# Shaping a nanobody against HlyU

The target is the transcriptional activator HlyU from Candidatus Competibacteraceae bacterium.

Target sequence: MAIGSLFKKFLGAGASTPPAAETVDYNGYQIQPQPKQQGGQFVTAGIIRKTIGEQLKEQTFIRADTHTSFDDACAHSVRKAQQIIDEQGDRLFEH

Starting nanobody, numbered sequentially along the chain: QVQLVESGGGLVQAGGSLTLSCVASGRTSSLEAMGWFRQAPGKEREFVAAIILSIGYTNYADSVKGRFTISRDDAKNTVYLQMNSLKPEETAVYYCAAARSPLFIARAGAYQYWGQGTQVTVSS

Predicted complex (target, then binder):
Amino acid sequence: MAIGSLFKKFLGAGASTPPAAETVDYNGYQIQPQPKQQGGQFVTAGIIRKTIGEQLKEQTFIRADTHTSFDDACAHSVRKAQQIIDEQGDRLFEH
Amino acid sequence: QVQLVESGGGLVQAGGSLTLSCVASGRTSSLEAMGWFRQAPGKEREFVAAIILSIGYTNYADSVKGRFTISRDDAKNTVYLQMNSLKPEETAVYYCAAARSPLFIARAGAYQYWGQGTQVTVSS
């Protein structure tokens, strides 16, 4: 599923908190981009999930990067999550 | 190396307000996030609030959202925690913490620098 198709679902909303974007599967992890709105910008953020054993592990991440577009923030959030997964693997849940 | 010094703790009645301060000194340019944690006797340290210093984004534990406000004064390397409508169960030692990365700001393990703590006691 292309991230771009989620952009149109969120246009025109007056809510202070934008909805979460669609989950992206990556190397057995599930990435949910979840940019945080701050004024007229969106902060790169999301949730990384993986079932390990019988337990669903979940870790929220955030970066100091901001974007004026929700769609750009979602795309960037996915790329940063993939980088976290590549660098840390399952250890990302041990914080 | 970074040192953090908290102040502003004390005794307050339930429903009251208190402001905590945390002054950072040393190599503060390496810091990306600062936050507040608290620990009641016999309990684990829990997240209260954090701020990403470069962009001012704030994050709160659900239990304090709407009552507590974290803010900063960059000119003084100081972070504040305004606590309103305090409850007796919020009696704890409050710790200031600082991290080189905002990546996991709600997790104590993500923070490299810690203050010595300031006692907050909320009487019923």

All structures and binding outcomes here come from computation rather than experiment.

## CDR2 and the target's strands

Is complex formation favoured or disfavoured by the CDR2 swap Y57V?

Result: Neither; predicted binding is about the same. The binder's Tyr57 rests against target Lys36 and Ile62 and makes a backbone hydrogen bond to Gln38. Valine instead touches target Lys36, Gln38 and Val43, while binder Asn59 gains a hydrogen bond to target Lys36, perhaps offsetting the losses. The starting design remains the parent, the best design so far.

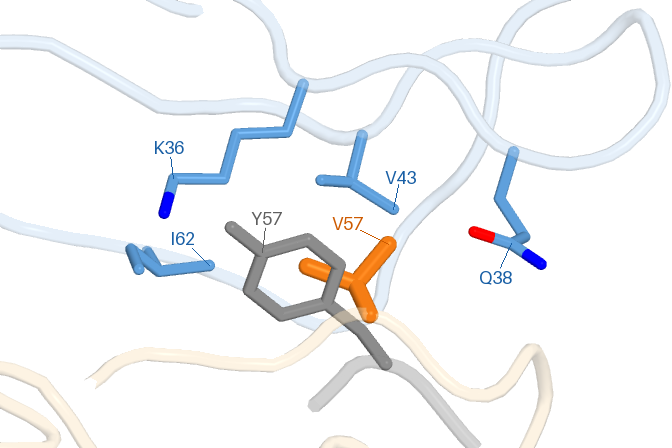
Y57V beside target Lys36, Gln38, Val43 and Ile62, with the old side chain gray, the new one orange and target residues blue. Only one of the repeated predictions is pictured each time, with dashes for its possible hydrogen bonds; the description keeps to bonds found in a majority of the models.

## CDR3 and the surface around target Phe61

Does the I105M variant show enhanced affinity over the parent?

Result: Yes, predicted affinity is enhanced, and Met105 is carried forward. Both side chains lie against target Ile62, and binder Tyr57 adds packing against target Gln38. Flexible methionine may fit this nonpolar spot more easily than isoleucine, which branches next to the backbone.

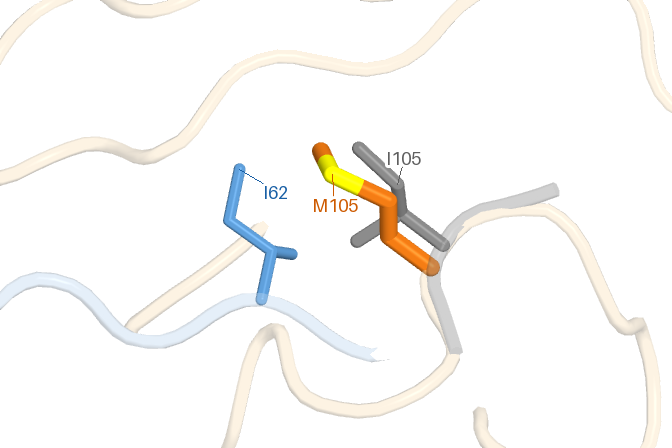
I105M beside target Ile62.

Would L103E make the nanobody bind any differently from the parent?

Result: Yes, more weakly in the prediction, so Leu103 stays. Leucine contacts target Phe61 and Ile84, and its backbone hydrogen-bonds to that of Ile62. Glutamate loses only the Phe61 contact and adds a salt bridge to target Arg63. Placing a charge beside nonpolar residues probably costs more than the bridge repays.

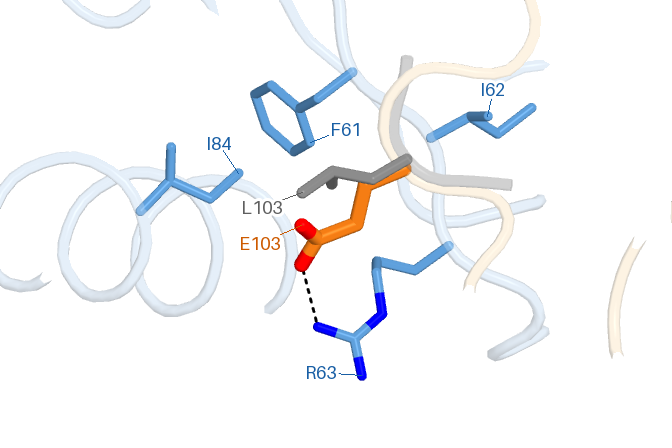
L103E with target Phe61, Ile62, Arg63 and Ile84.

Is complex formation favoured or disfavoured by F104I?

Result: Disfavoured in the model; the parent keeps Phe104. Its ring lies against target Gln59, Phe61 and His95, whereas isoleucine meets Gln59, Ile84 and Leu92. Hydrogen bonds appear elsewhere, but binder Leu103 loses its backbone bond to target Ile62, suggesting that the ring helps seat the loop.

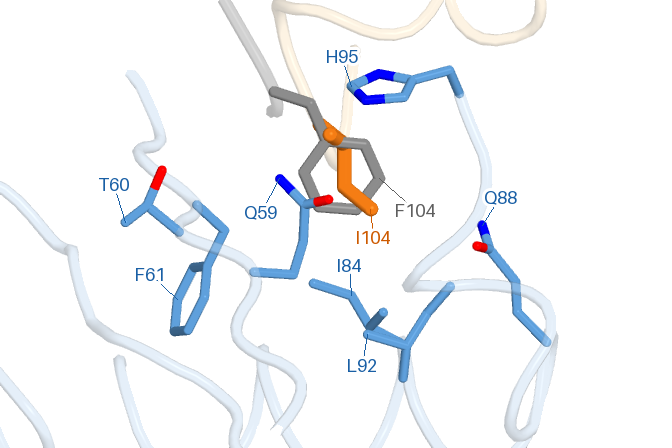
F104I among target Gln59, Phe61, Ile84, Leu92 and His95.

Does the R107S variant have higher affinity than the parent?

Result: Yes, computed affinity rises, and Ser107 joins the parent. Arginine hydrogen-bonds to target Gln59 and the backbone of His95; serine gives up both bonds and simply touches His95. The contacts do not explain the gain, though holding a long, charged side chain in place may be costly.

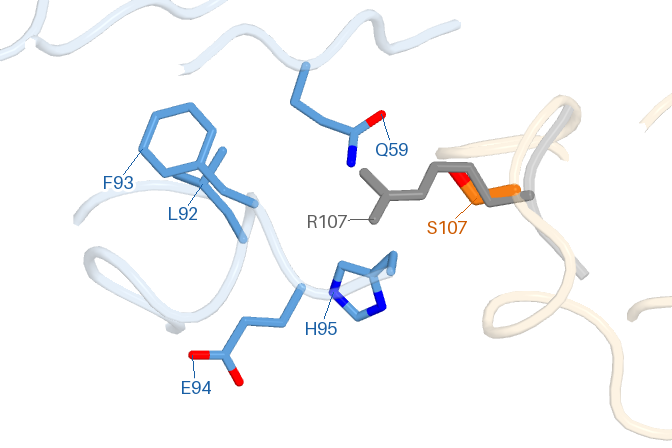
R107S near target Gln59 and His95.

Would R100K change how strongly the nanobody binds?

Result: No, predicted binding is essentially unchanged, and Arg100 remains. Neither side chain makes a lasting contact with the target, and the swap preserves the positive charge.

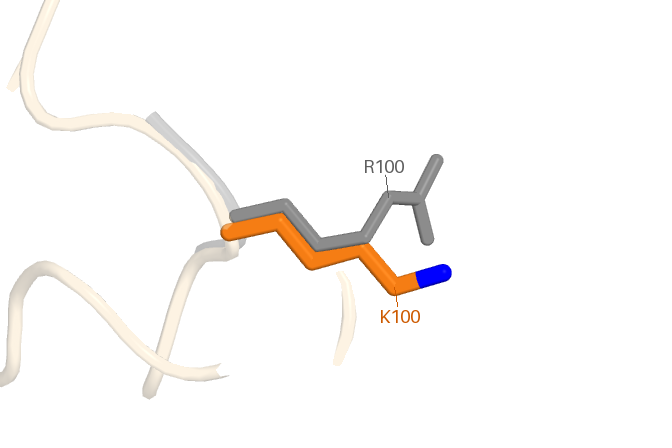
R100K, with no target residue near enough to draw.

Does F104L favour or disfavour complex formation?

Result: Formation is predicted to be strongly disfavoured, so Phe104 stays. Leucine retains target Phe61 but trades Gln59 and His95 for Ile84 and Leu92. In CDR2, binder Ile55 loses target Ala64 and Thr66, and binder Tyr57 loses its backbone bond to target Gln38. Nonpolar character alone seems unable to replace the flat ring.

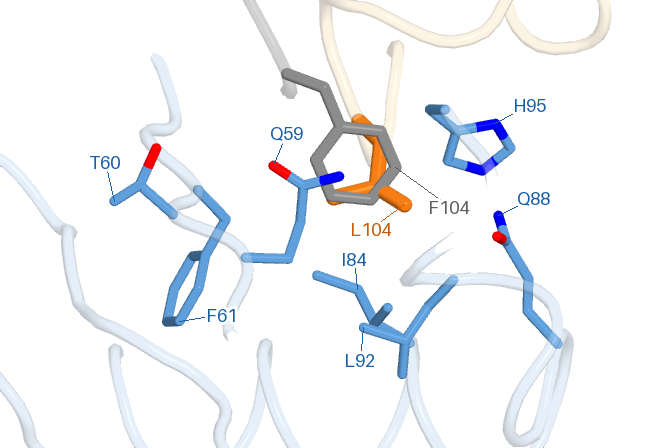
F104L among target Gln59, Phe61, Ile84, Leu92 and His95.

Does the S101D variant show enhanced affinity over the parent?

Result: No, modelled affinity is diminished, and the swap is dropped. Binder Ser101 has no stable target contact, while aspartate forms a salt bridge with target Arg63. However, binder Tyr57 loses its backbone bond to target Gln38. That loss, or the cost of stripping water from the charge, may outweigh the new pairing.

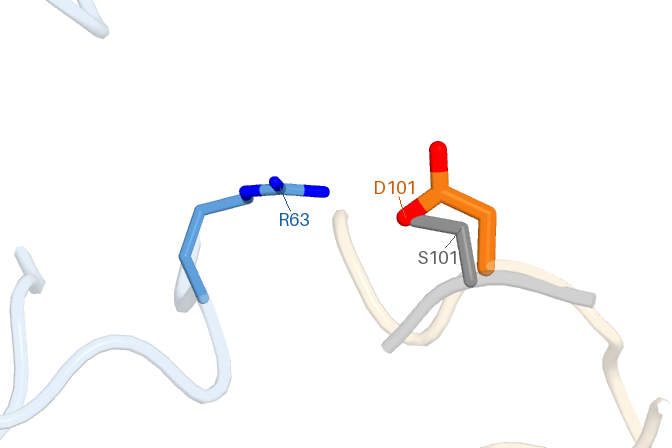
S101D beside target Arg63.

## CDR2 around target Ile62

Would the Y57L variant bind any differently from the parent?

Result: No, it is expected to bind about equally, and Tyr57 stays. Like valine, leucine touches target Lys36, Gln38 and Val43, giving up Ile62 and the backbone bond to Gln38. Elsewhere, binder Phe104 gains target Ile84 while binder Ile55 loses target Thr66. The exchanges appear to balance.

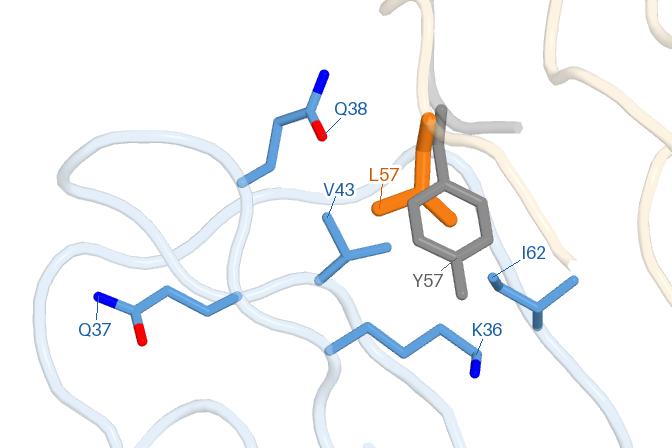
Y57L with target Lys36, Gln38, Val43 and Ile62.

Is complex formation favoured or disfavoured by I52F?

Result: Favoured in the prediction, making this variant the parent. Isoleucine reaches only target Ile62, whereas the larger ring spans Ile62, Arg63 and Ala64. Target Arg63 also gains a salt bridge with binder Glu32 in CDR1, and its packing with binder Pro102 gives way to a backbone hydrogen bond. These gains apparently outweigh two losses: the backbone bond from binder Tyr57 to target Gln38, and the contact of binder Leu103 with target Phe61.

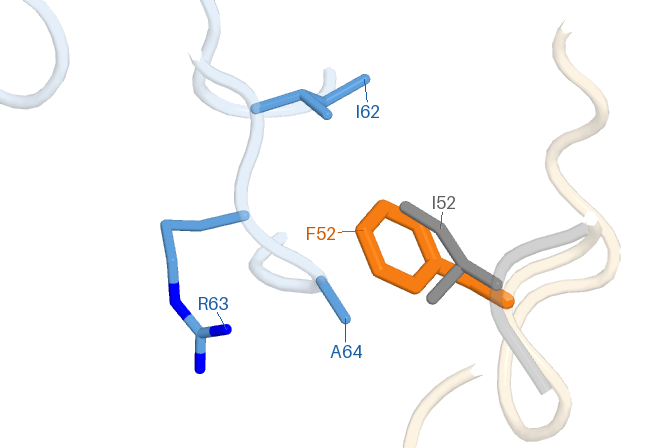
I52F beside target Ile62, Arg63 and Ala64.

## Both loops across the target's strands and helices

Does the F104P variant have higher affinity than the parent?

Result: No, predicted affinity is far lower, and Phe104 is retained. The model cannot place this variant reliably on the target, so its contacts are unknown. Proline removes the aromatic ring that meets target Gln59, Phe61 and His95, and its constrained backbone may also distort CDR3.

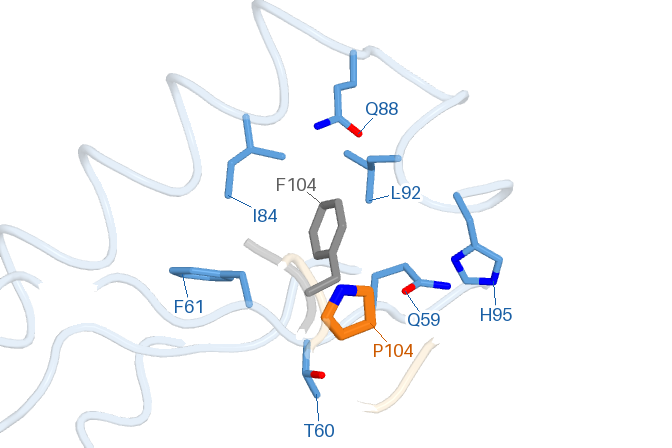
F104P with target Gln59, Phe61 and His95.

Would Y57F alter binding relative to the parent?

Result: Yes, computed binding is weaker, so Tyr57 stays. Both rings touch target Lys36, Gln38 and Ile62, leaving the decline unexplained by contacts. Valine and leucine also lack a hydroxyl and are tolerated in earlier parents, so a simple need for that group does not fit.

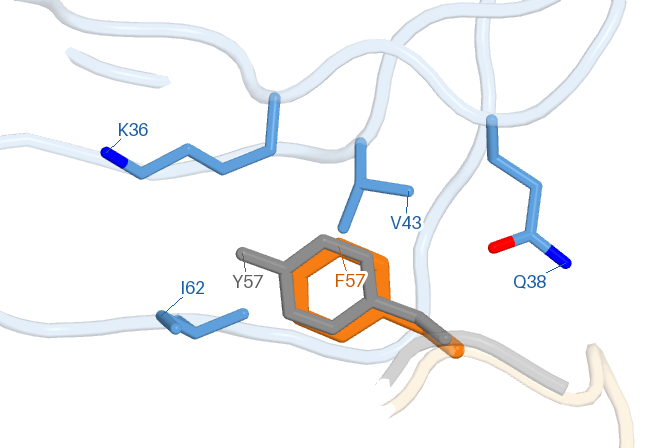
Y57F beside target Lys36, Gln38 and Ile62.

Does F104Y favour or disfavour complex formation?

Result: The model favours it, and Tyr104 is carried forward. Tyrosine preserves the ring's contacts with target Gln59, Phe61 and His95 and adds a hydrogen bond to Gln88, in a target helix. The likely benefit is a polar link gained without sacrificing packing.

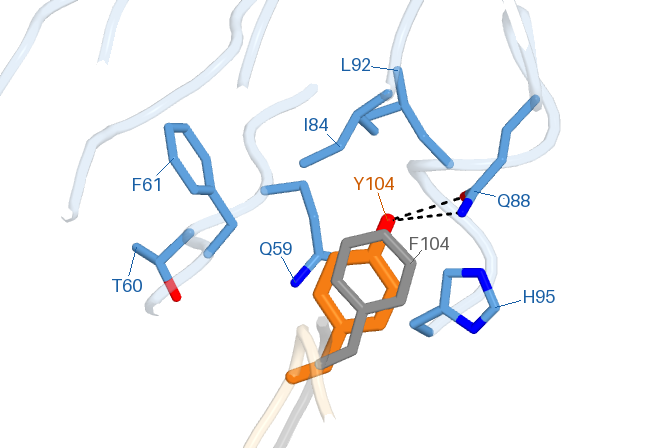
F104Y among target Gln59, Phe61, Gln88 and His95.

Does the M105L variant show enhanced affinity over the parent?

Result: No, predicted affinity is comparable, and Met105 remains. Both residues rest on target Ile62. Neither branches next to the backbone, which fits the idea that isoleucine's shape is less suitable here.

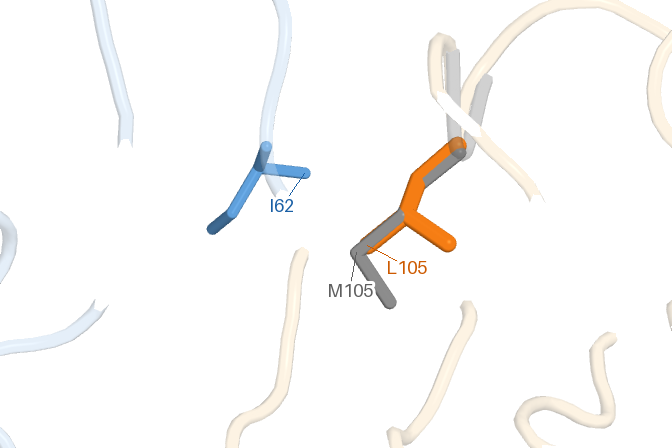
M105L beside target Ile62.

Would L103F make the nanobody bind any differently?

Result: No, modelled binding is much the same, so Leu103 stays. Phenylalanine keeps the backbone bond with target Ile62 and the packing against Arg63 and Ile84. The site seems to accept a larger nonpolar side chain without rewarding it.

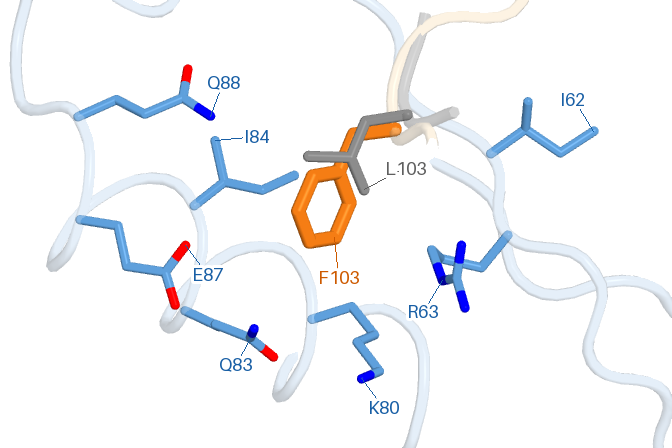
L103F with target Ile62, Arg63 and Ile84.

Is complex formation favoured or disfavoured by Y104H?

Result: Disfavoured in the prediction; the parent keeps Tyr104. Histidine still touches target Gln59 and His95 and forms hydrogen bonds to Gln59 and the Thr60 backbone, but loses the Phe61 contact and the Gln88 bond. Its smaller, more polar ring probably covers this surface less well.

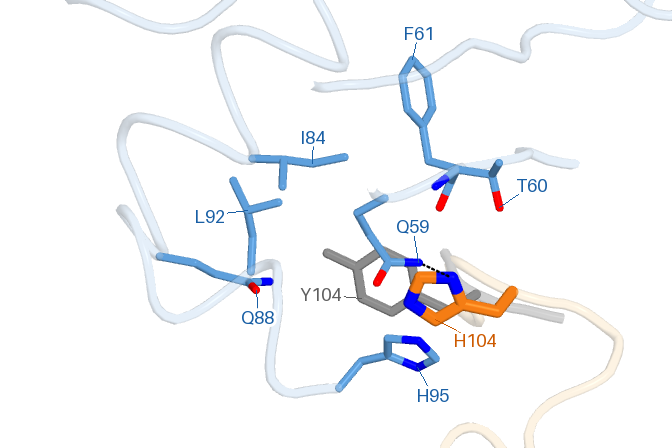
Y104H among target Gln59, Thr60, Phe61, Gln88 and His95.

## The whole interface

The best design combines I52F, F104Y, I105M and R107S, and is predicted to bind far better than the starting nanobody.

Final sequence: QVQLVESGGGLVQAGGSLTLSCVASGRTSSLEAMGWFRQAPGKEREFVAAIFLSIGYTNYADSVKGRFTISRDDAKNTVYLQMNSLKPEETAVYYCAAARSPLYMASAGAYQYWGQGTQVTVSS

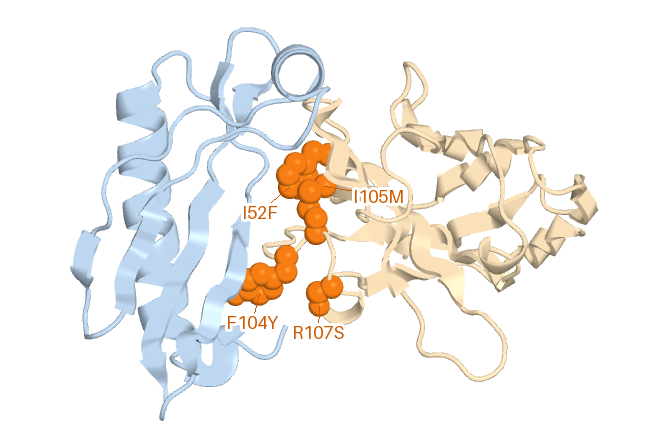
The final complex, with the target pale blue, the binder pale orange and side chains that differ from the start as orange spheres.

The predictions favour a binder that surrounds target Ile62 with nonpolar and aromatic side chains. In CDR2, that means phenylalanine at 52 and tyrosine at 57, where valine and leucine are tolerated in earlier parents. Binder Ile55, never swapped, extends the interface to target Gln38, Val43, Ala64 and Thr66.

In CDR3, position 104 is especially sensitive: the predictions favour a six-membered aromatic ring, preferably tyrosine, which reaches target Gln88. They also favour leucine or phenylalanine at 103, its backbone bonded to target Ile62, methionine or leucine at 105, and serine over arginine at 107.

They disfavour isoleucine, histidine and especially leucine or proline at 104, phenylalanine at 57, aspartate at 101 and glutamate at 103. Both acidic swaps pair with target Arg63 yet weaken predicted binding, so a new salt bridge alone is no reason to keep a swap. In the best design, that arginine pairs with the binder's existing Glu32.